# Designing a minibinder for a Mut7-C RNAse domain protein

How can a small protein grip a surface that mixes oily side chains with charges of both signs? It must cover the nonpolar atoms while leaving charged and polar groups access to water or a suitable partner. That is the problem posed by this Mut7-C RNAse domain-containing protein from unclassified Acidobacteriota.

Target sequence, possibly a single domain: MGKVPSFAVDIMLGKLAKWLRLMGFDTFYSNTATDDFLMGLTLKEGRILLTRDRPLAVLLKTSAYFVQNIFLREQLIEVTARFQLQHFRLPRRCSICNGELASIKKTDAKEQAPPYVFQTRENFFRCQNCGKLYWEGTHIRHIKETISSTLKKVSDGKTISPGKDDE

Starting binder, 64 residues: GPFDFMKSYSLEELLDILQNNGVNIGINFAREMAERIRAAAEREGAPEAIRRLDRILDRIERAQ

Co-folded model of the target and the binder:
Amino acid sequence: MGKVPSFAVDIMLGKLAKWLRLMGFDTFYSNTATDDFLMGLTLKEGRILLTRDRPLAVLLKTSAYFVQNIFLREQLIEVTARFQLQHFRLPRRCSICNGELASIKKTDAKEQAPPYVFQTRENFFRCQNCGKLYWEGTHIRHIKETISSTLKKVSDGKTISPGKDDE
Amino acid sequence: GPFDFMKSYSLEELLDILQNNGVNIGINFAREMAERIRAAAEREGAPEAIRRLDRILDRIERAQ
């Protein structure tokens, strides 16, 4: 009921998982997790399993979603539209460990940030769990703009297929 | 198999999982879980778990 969904992601969708974390969504991913572990975790924690294993997606019904697109950009658009994730804020979660990010003062980033980044960026974030430093780069900005533009066109009544292959 | 994940959970955890997911995961999968939960409850001598299981199944069946 207005709850933000939580995800579990199969081994084949690791890049998608990292971006969902950056968009602020609690997303479990491990490159060593078995299907048994993912099923149990999905069901016990009330997650949605994102997978390209069709038999598994069919088995779990609404607790799973078969990701149709094979390329990352289209997968992001597909999942964002399917689960209405348009109200995201980059960056919100650590792409490495899924921990929450906190905004920090620029002066607190001085020793950790590469010198060029420190000289040219003003907004820094740090993972509260693992301590990894983040800042908004051009790549993140382009992805954010692409997703927002696509979802805005859908909201304005224009129909856009978010990367489906079989129109 | 598809039910091997159940080995990692206690009887009470499995009842919680079925109660919270049974309508969402499809009736055939829910029934298969219930059969395995019943067998485990019988082995443990837990009649209250069987009564809870029956209430959960009744709710799931009615939601179909």

On the target, the site includes helical residues Asp36, Met39, Gly40, Leu43, Lys44, Leu59 and Leu60, and the loop from Lys61 to Ser63. All structures and outcomes here are computational predictions from a modeled interface, not measurements. Each round makes replacements in the binder and compares the variant with the current lead, initially the starting design.

## Round 1: P2Y and F5Y

Binder Pro2, in the opening loop, grazes target Met39 and Leu59, while Phe5, in helix 1, covers target Asp36, Met39, Gly40 and Leu43. What happens when both become tyrosine?

Result: The variant scores below the starting design. Tyr2 reaches target Met39, Leu56 and Leu59, and the backbones of Tyr5 and binder Asp4 hydrogen-bond to Asp36. However, Tyr5 loses Met39 and Leu43, a nonpolar patch that may suit its hydroxyl poorly.

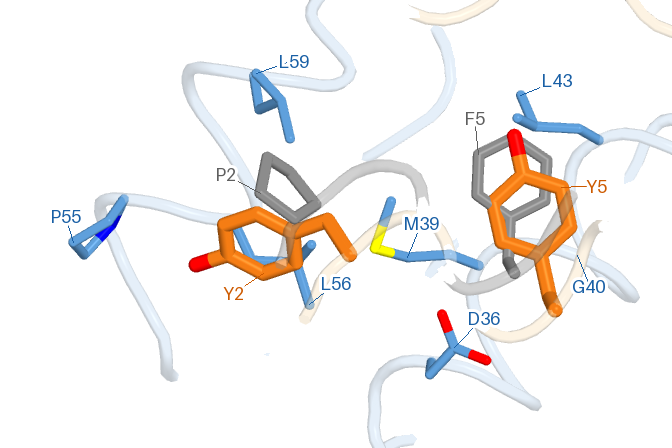
P2Y and F5Y near target Asp36, Met39, Leu43 and Leu59, with old side chains gray, new ones orange and target residues blue. Only one of the repeated predictions is pictured each time, with dashes for its possible hydrogen bonds; a bond that most other predictions lack is treated as absent in the text.

## Round 2: D4R and N24W

Binder Asp4, in helix 1, lies near the like-charged target Asp36. Asn24, in helix 2, hydrogen-bonds through its backbone to target Thr62. How do arginine and tryptophan fare?

Result: The pair is computed to be unfavorable. Arg4 forms a salt bridge with Asp36, but Trp24 loses the backbone-to-backbone bond with Thr62, which may outweigh the gain.

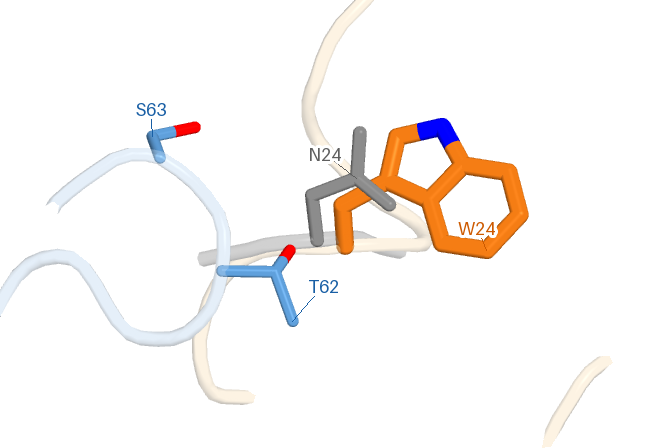
N24W beside target Thr62 and Ser63.

## Round 3: Y9F and V23A

Binder Tyr9, in a loop, rests on target Gly40 and Lys44 and hydrogen-bonds to the Gly40 backbone. Val23, in helix 2, has no lasting target contact. What does trimming both do?

Result: The variant comes out ahead in the prediction and becomes the current lead. Phe9 keeps both neighbors without the hydrogen bond, suggesting that the ring matters more than the hydroxyl. Ala23 stays off the target. The contacts do not explain the gain, and either replacement could be responsible.

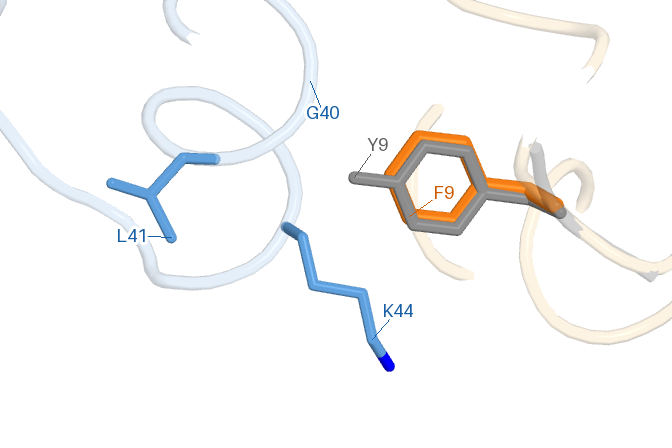
Y9F beside target Gly40, Leu41 and Lys44.

## Round 4: F5L and F9V

Binder Phe5 and Phe9 together cover the target helix from Asp36 to Lys44. What if leucine and valine take their places?

Result: The replacements are predicted to weaken binding sharply, and no reliable placement emerges. Glycine has no side chain, so target Gly40 probably offers a flat spot that rings cover better than small branched groups.

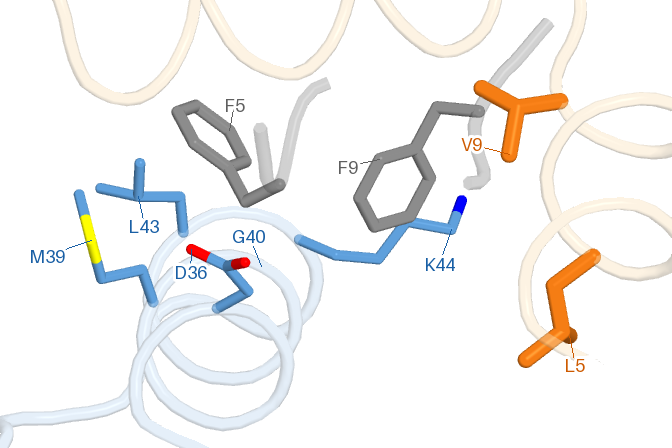
F5L and F9V, overlaid on the current lead's pose, near target Met39, Gly40, Leu43 and Lys44.

## Round 5: P2F and E13D

Binder Pro2 lightly contacts target Met39 and Leu59, and Glu13, in helix 2, forms a salt bridge with target Lys44. What do a ring and a shorter acid bring?

Result: The variant scores far below the current lead. Asp13 keeps the bridge, while Phe2 lies against target Asp36, Met39 and Gly40, its backbone hydrogen-bonding to Asp36. The loss has no clear cause, though Phe2 may compete for the surface binder Phe5 uses.

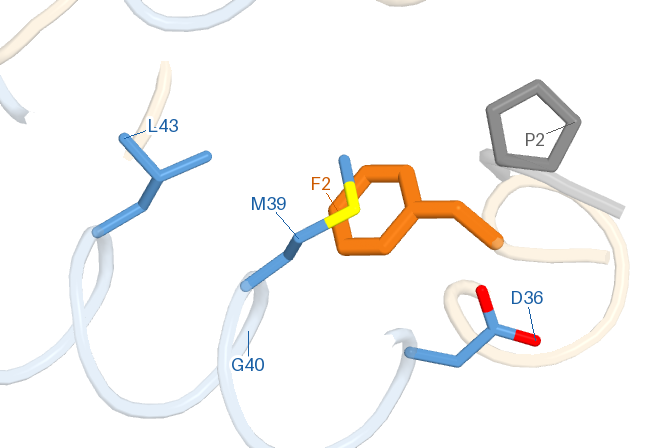
P2F near target Asp36, Met39 and Gly40, with the old binder overlaid on the new pose.

## Round 6: F9P and E13Q

Binder Phe9 lies against target Gly40 and Lys44, and Glu13 pairs with that lysine's charge. How do proline and glutamine compare?

Result: They are predicted to be severely damaging, leaving the binding geometry uncertain. Lys44 plausibly loses both a cover for its hydrocarbon stem and a partner for its charged tip.

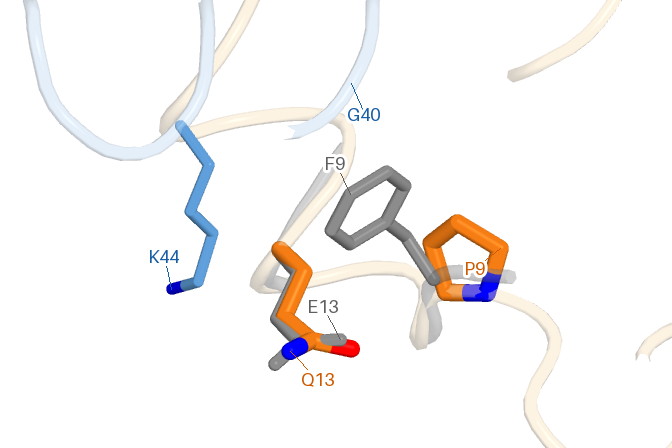
F9P and E13Q, overlaid on the current lead's pose, beside target Gly40 and Lys44.

## Round 7: D4E and G26F

Binder Asp4 neighbors target Asp36, and loop residue Gly26 shares a backbone hydrogen bond with target Leu59. What follows from enlarging both?

Result: The pair is computed to be strongly unfavorable, with no dependable docked structure. Glu4 retains the negative charge, and a side chain at position 26 may obstruct the close approach of the backbones.

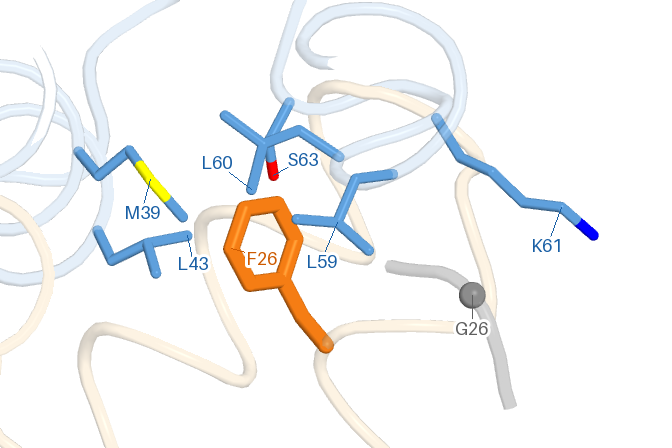
G26F, overlaid on the current lead's pose, near target Leu59, Leu60 and Lys61.

## Round 8: E13R and F29I

Binder Glu13 pairs with target Lys44, and Phe29, in helix 3, rests against target Met39 and Leu59. What is the effect of arginine and isoleucine?

Result: This variant falls far behind in the prediction and cannot be placed with confidence. Arg13 would be expected to repel Lys44, and Ile29 may lack the ring's reach.

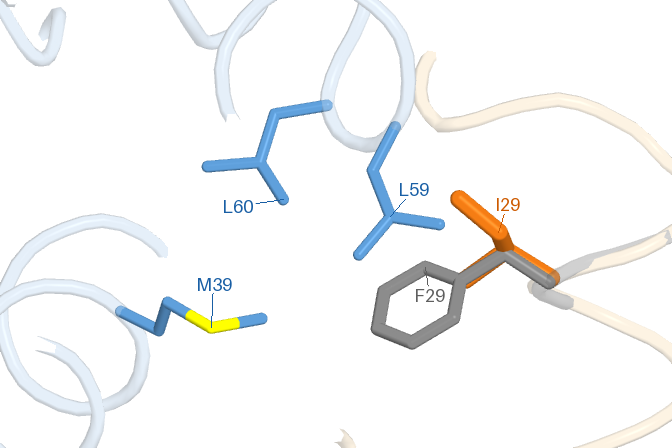
F29I, overlaid on the current lead's pose, near target Met39, Leu59 and Leu60.

## Round 9: G1V and F9M

Binder Gly1, at the chain's tip, brushes target Asp36, while Phe9 spans target Gly40 and Lys44. How do valine and methionine behave?

Result: The variant scores far below the current lead. Val1 still only brushes Asp36, and Met9 keeps Lys44 but leaves Gly40. New hydrogen bonds link the binder's Asp4 and Phe5 backbones to Asp36, and its Asn24 to target Thr62, but apparently cannot compensate for uncovering Gly40.

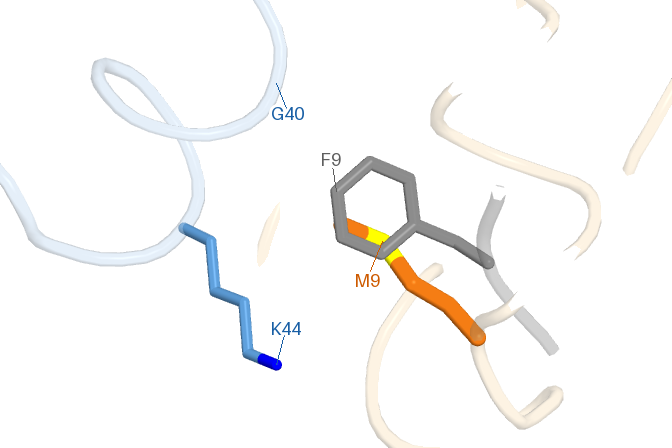
F9M beside target Gly40 and Lys44.

## Round 10: F5R and N21Q

Binder Phe5 covers target Asp36, Met39, Gly40 and Leu43. Asn21, in helix 2, touches Leu43 and hydrogen-bonds to its backbone. What do arginine and a longer amide do?

Result: Binding is predicted to weaken greatly, and the model settles on no trustworthy arrangement. Arg5 would bring charge onto a largely nonpolar patch, and Gln21 may overshoot its backbone partner.

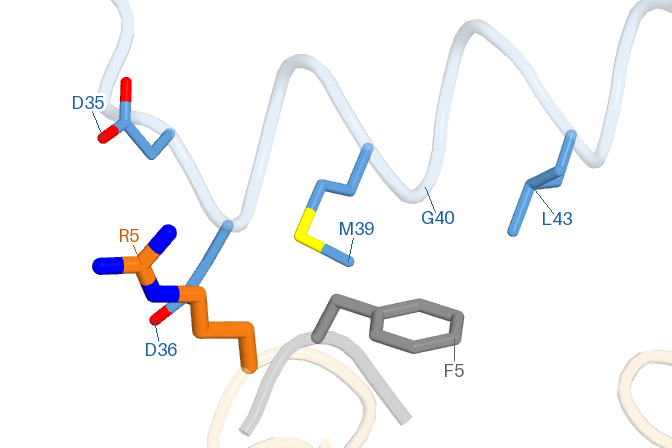
F5R, overlaid on the current lead's pose, near target Asp36, Met39, Gly40 and Leu43.

## Round 11: N24A and I25V

Binder Asn24 bonds through its backbone to target Thr62, and loop residue Ile25 nestles against target Leu60. What happens when both shrink?

Result: The pair is computed to be highly unfavorable. Ala24 keeps the backbone bonds, but Val25 merely skims Leu60 and its surroundings, and binder Gly26 loses its bond to target Leu59. Isoleucine's extra carbon may help seat this loop, although a role for Asn24's side chain remains possible.

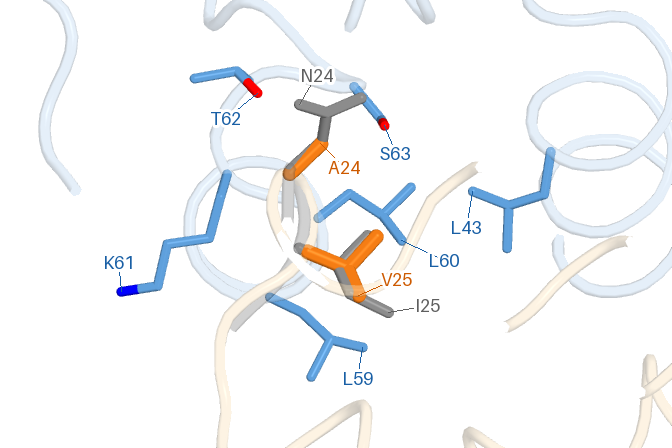
N24A and I25V near target Leu59, Leu60 and Thr62.

## Round 12: P2L and N24W

Binder Pro2 sits lightly on target Met39 and Leu59, and Asn24 meets target Thr62. How does leucine combine with tryptophan?

Result: The combination is predicted to be very damaging, and its position on the target is unresolved. Trp24 may disturb the backbone pairing, as in round 2, while losing proline could loosen the binder's opening loop.

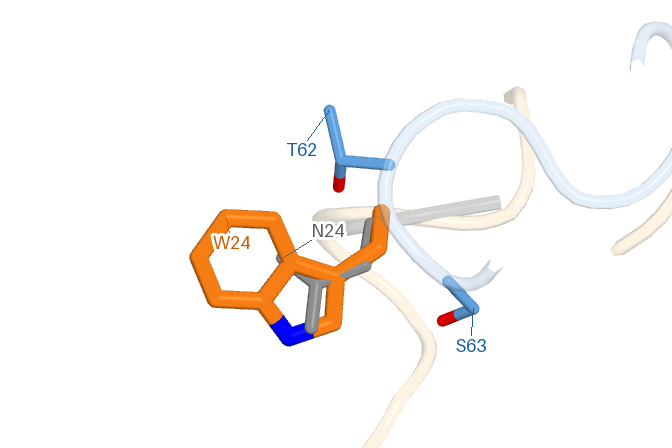
N24W, overlaid on the current lead's pose, beside target Thr62 and Ser63.

## Round 13: I25M and F29D

Binder Ile25 contacts target Leu60, and Phe29 contacts target Met39 and Leu59. What changes with methionine and aspartate?

Result: The variant scores far below the current lead, without a credible bound structure. Burying Asp29's charge against nonpolar residues is probably costly, and flexible Met25 may fit less snugly.

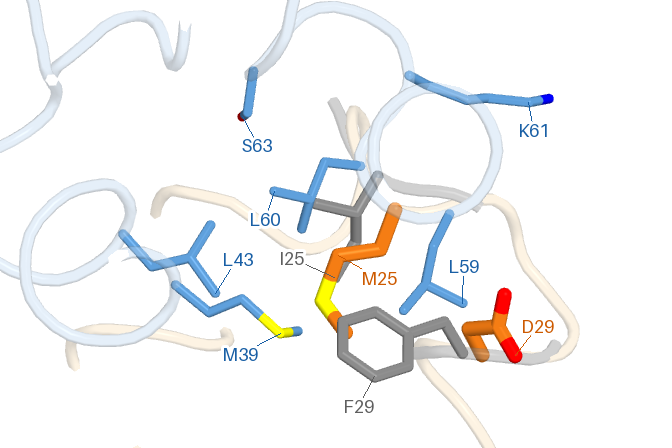
I25M and F29D, overlaid on the current lead's pose, near target Met39, Leu59 and Leu60.

## Round 14: D4Y and E13Q

Binder Asp4 faces target Asp36, and Glu13 faces target Lys44. What if both acids become neutral?

Result: The prediction puts this pair far behind and gives no reliable binding mode. Tyr4 would remove a repulsion, but Gln13 cannot form the salt bridge, a likely cost shared with round 6.

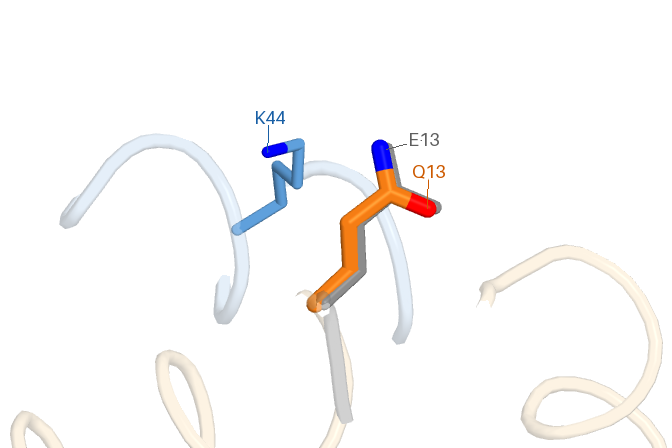
E13Q, overlaid on the current lead's pose, beside target Lys44.

## Round 15: D4K and A46D

Binder Asp4 lies close to target Asp36, while loop residue Ala46 makes no persistent target contact. How do lysine and aspartate fare?

Result: The pair is predicted to be advantageous and gives a new current lead. Lys4 rests against Asp36 without a salt bridge, and Asp46 stays clear of the target. Relief of charge repulsion is plausible, but Asp46 could contribute indirectly. Arg4 and Tyr4 also removed the acid, yet lost in other pairings.

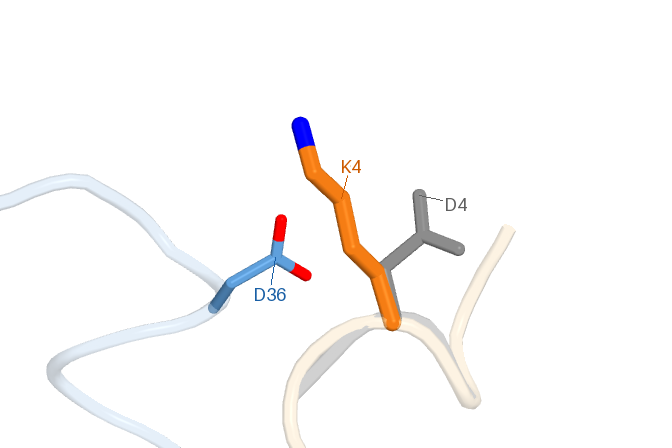
D4K beside target Asp36.

## Round 16: I25K and G26L

Binder Ile25 leans on target Leu60, and Gly26 pairs with the backbone of target Leu59. What do lysine and leucine do here?

Result: They are computed to be strongly unfavorable, and the complex becomes uncertain. Lys25 would put charge beside a leucine, while Leu26 may crowd the backbones, as Phe26 might in round 7.

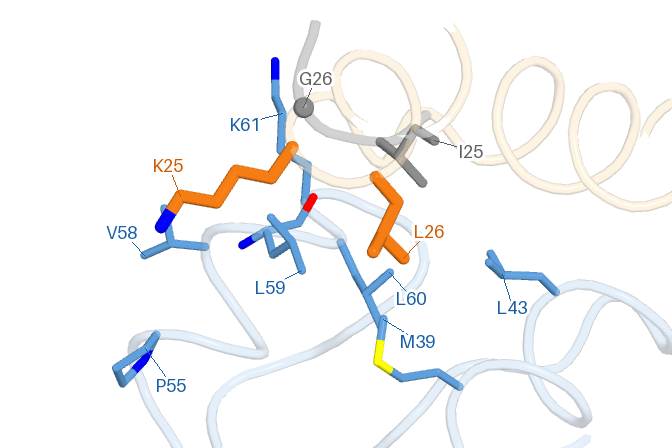
I25K and G26L, overlaid on the current lead's pose, near target Leu59, Leu60 and Lys61.

## What this target wants

The best design comes from round 15 and carries D4K, Y9F, V23A and A46D. It scores far above the start, with a confidently predicted interface.

Final sequence: GPFKFMKSFSLEELLDILQNNGANIGINFAREMAERIRAAAEREGDPEAIRRLDRILDRIERAQ

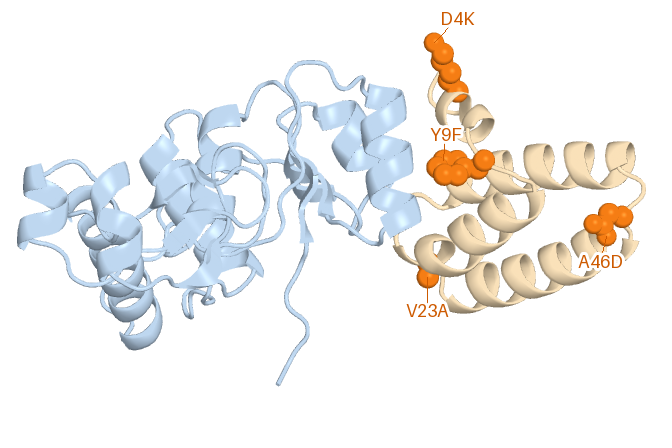
The final complex, with the target pale blue, the binder pale orange and changed side chains as orange spheres.

Because replacements came in pairs, individual preferences remain inferences. The predictions favor nonpolar coverage: binder Phe5 and Phe9 over the target helix around Gly40, Ile25 on target Leu60, and Phe29 against target Met39, Leu59 and Leu60. Binder Ile17, never varied, rests on target Leu43 and Lys44.

Around this core, they favor Glu13 opposite target Lys44 and, more tentatively, Lys4 beside target Asp36. Binder Asn21, Asn24 and Gly26 supply hydrogen bonds to target Leu43, Thr62 and Leu59, respectively, and appear to need their compact size.

The predictions argue against shrinking the rings, putting charge on the nonpolar patch, removing the acid at binder position 13, or adding bulk at positions 2, 24 and 26. They also caution against accepting an extra hydrogen bond or salt bridge at the expense of the existing fit.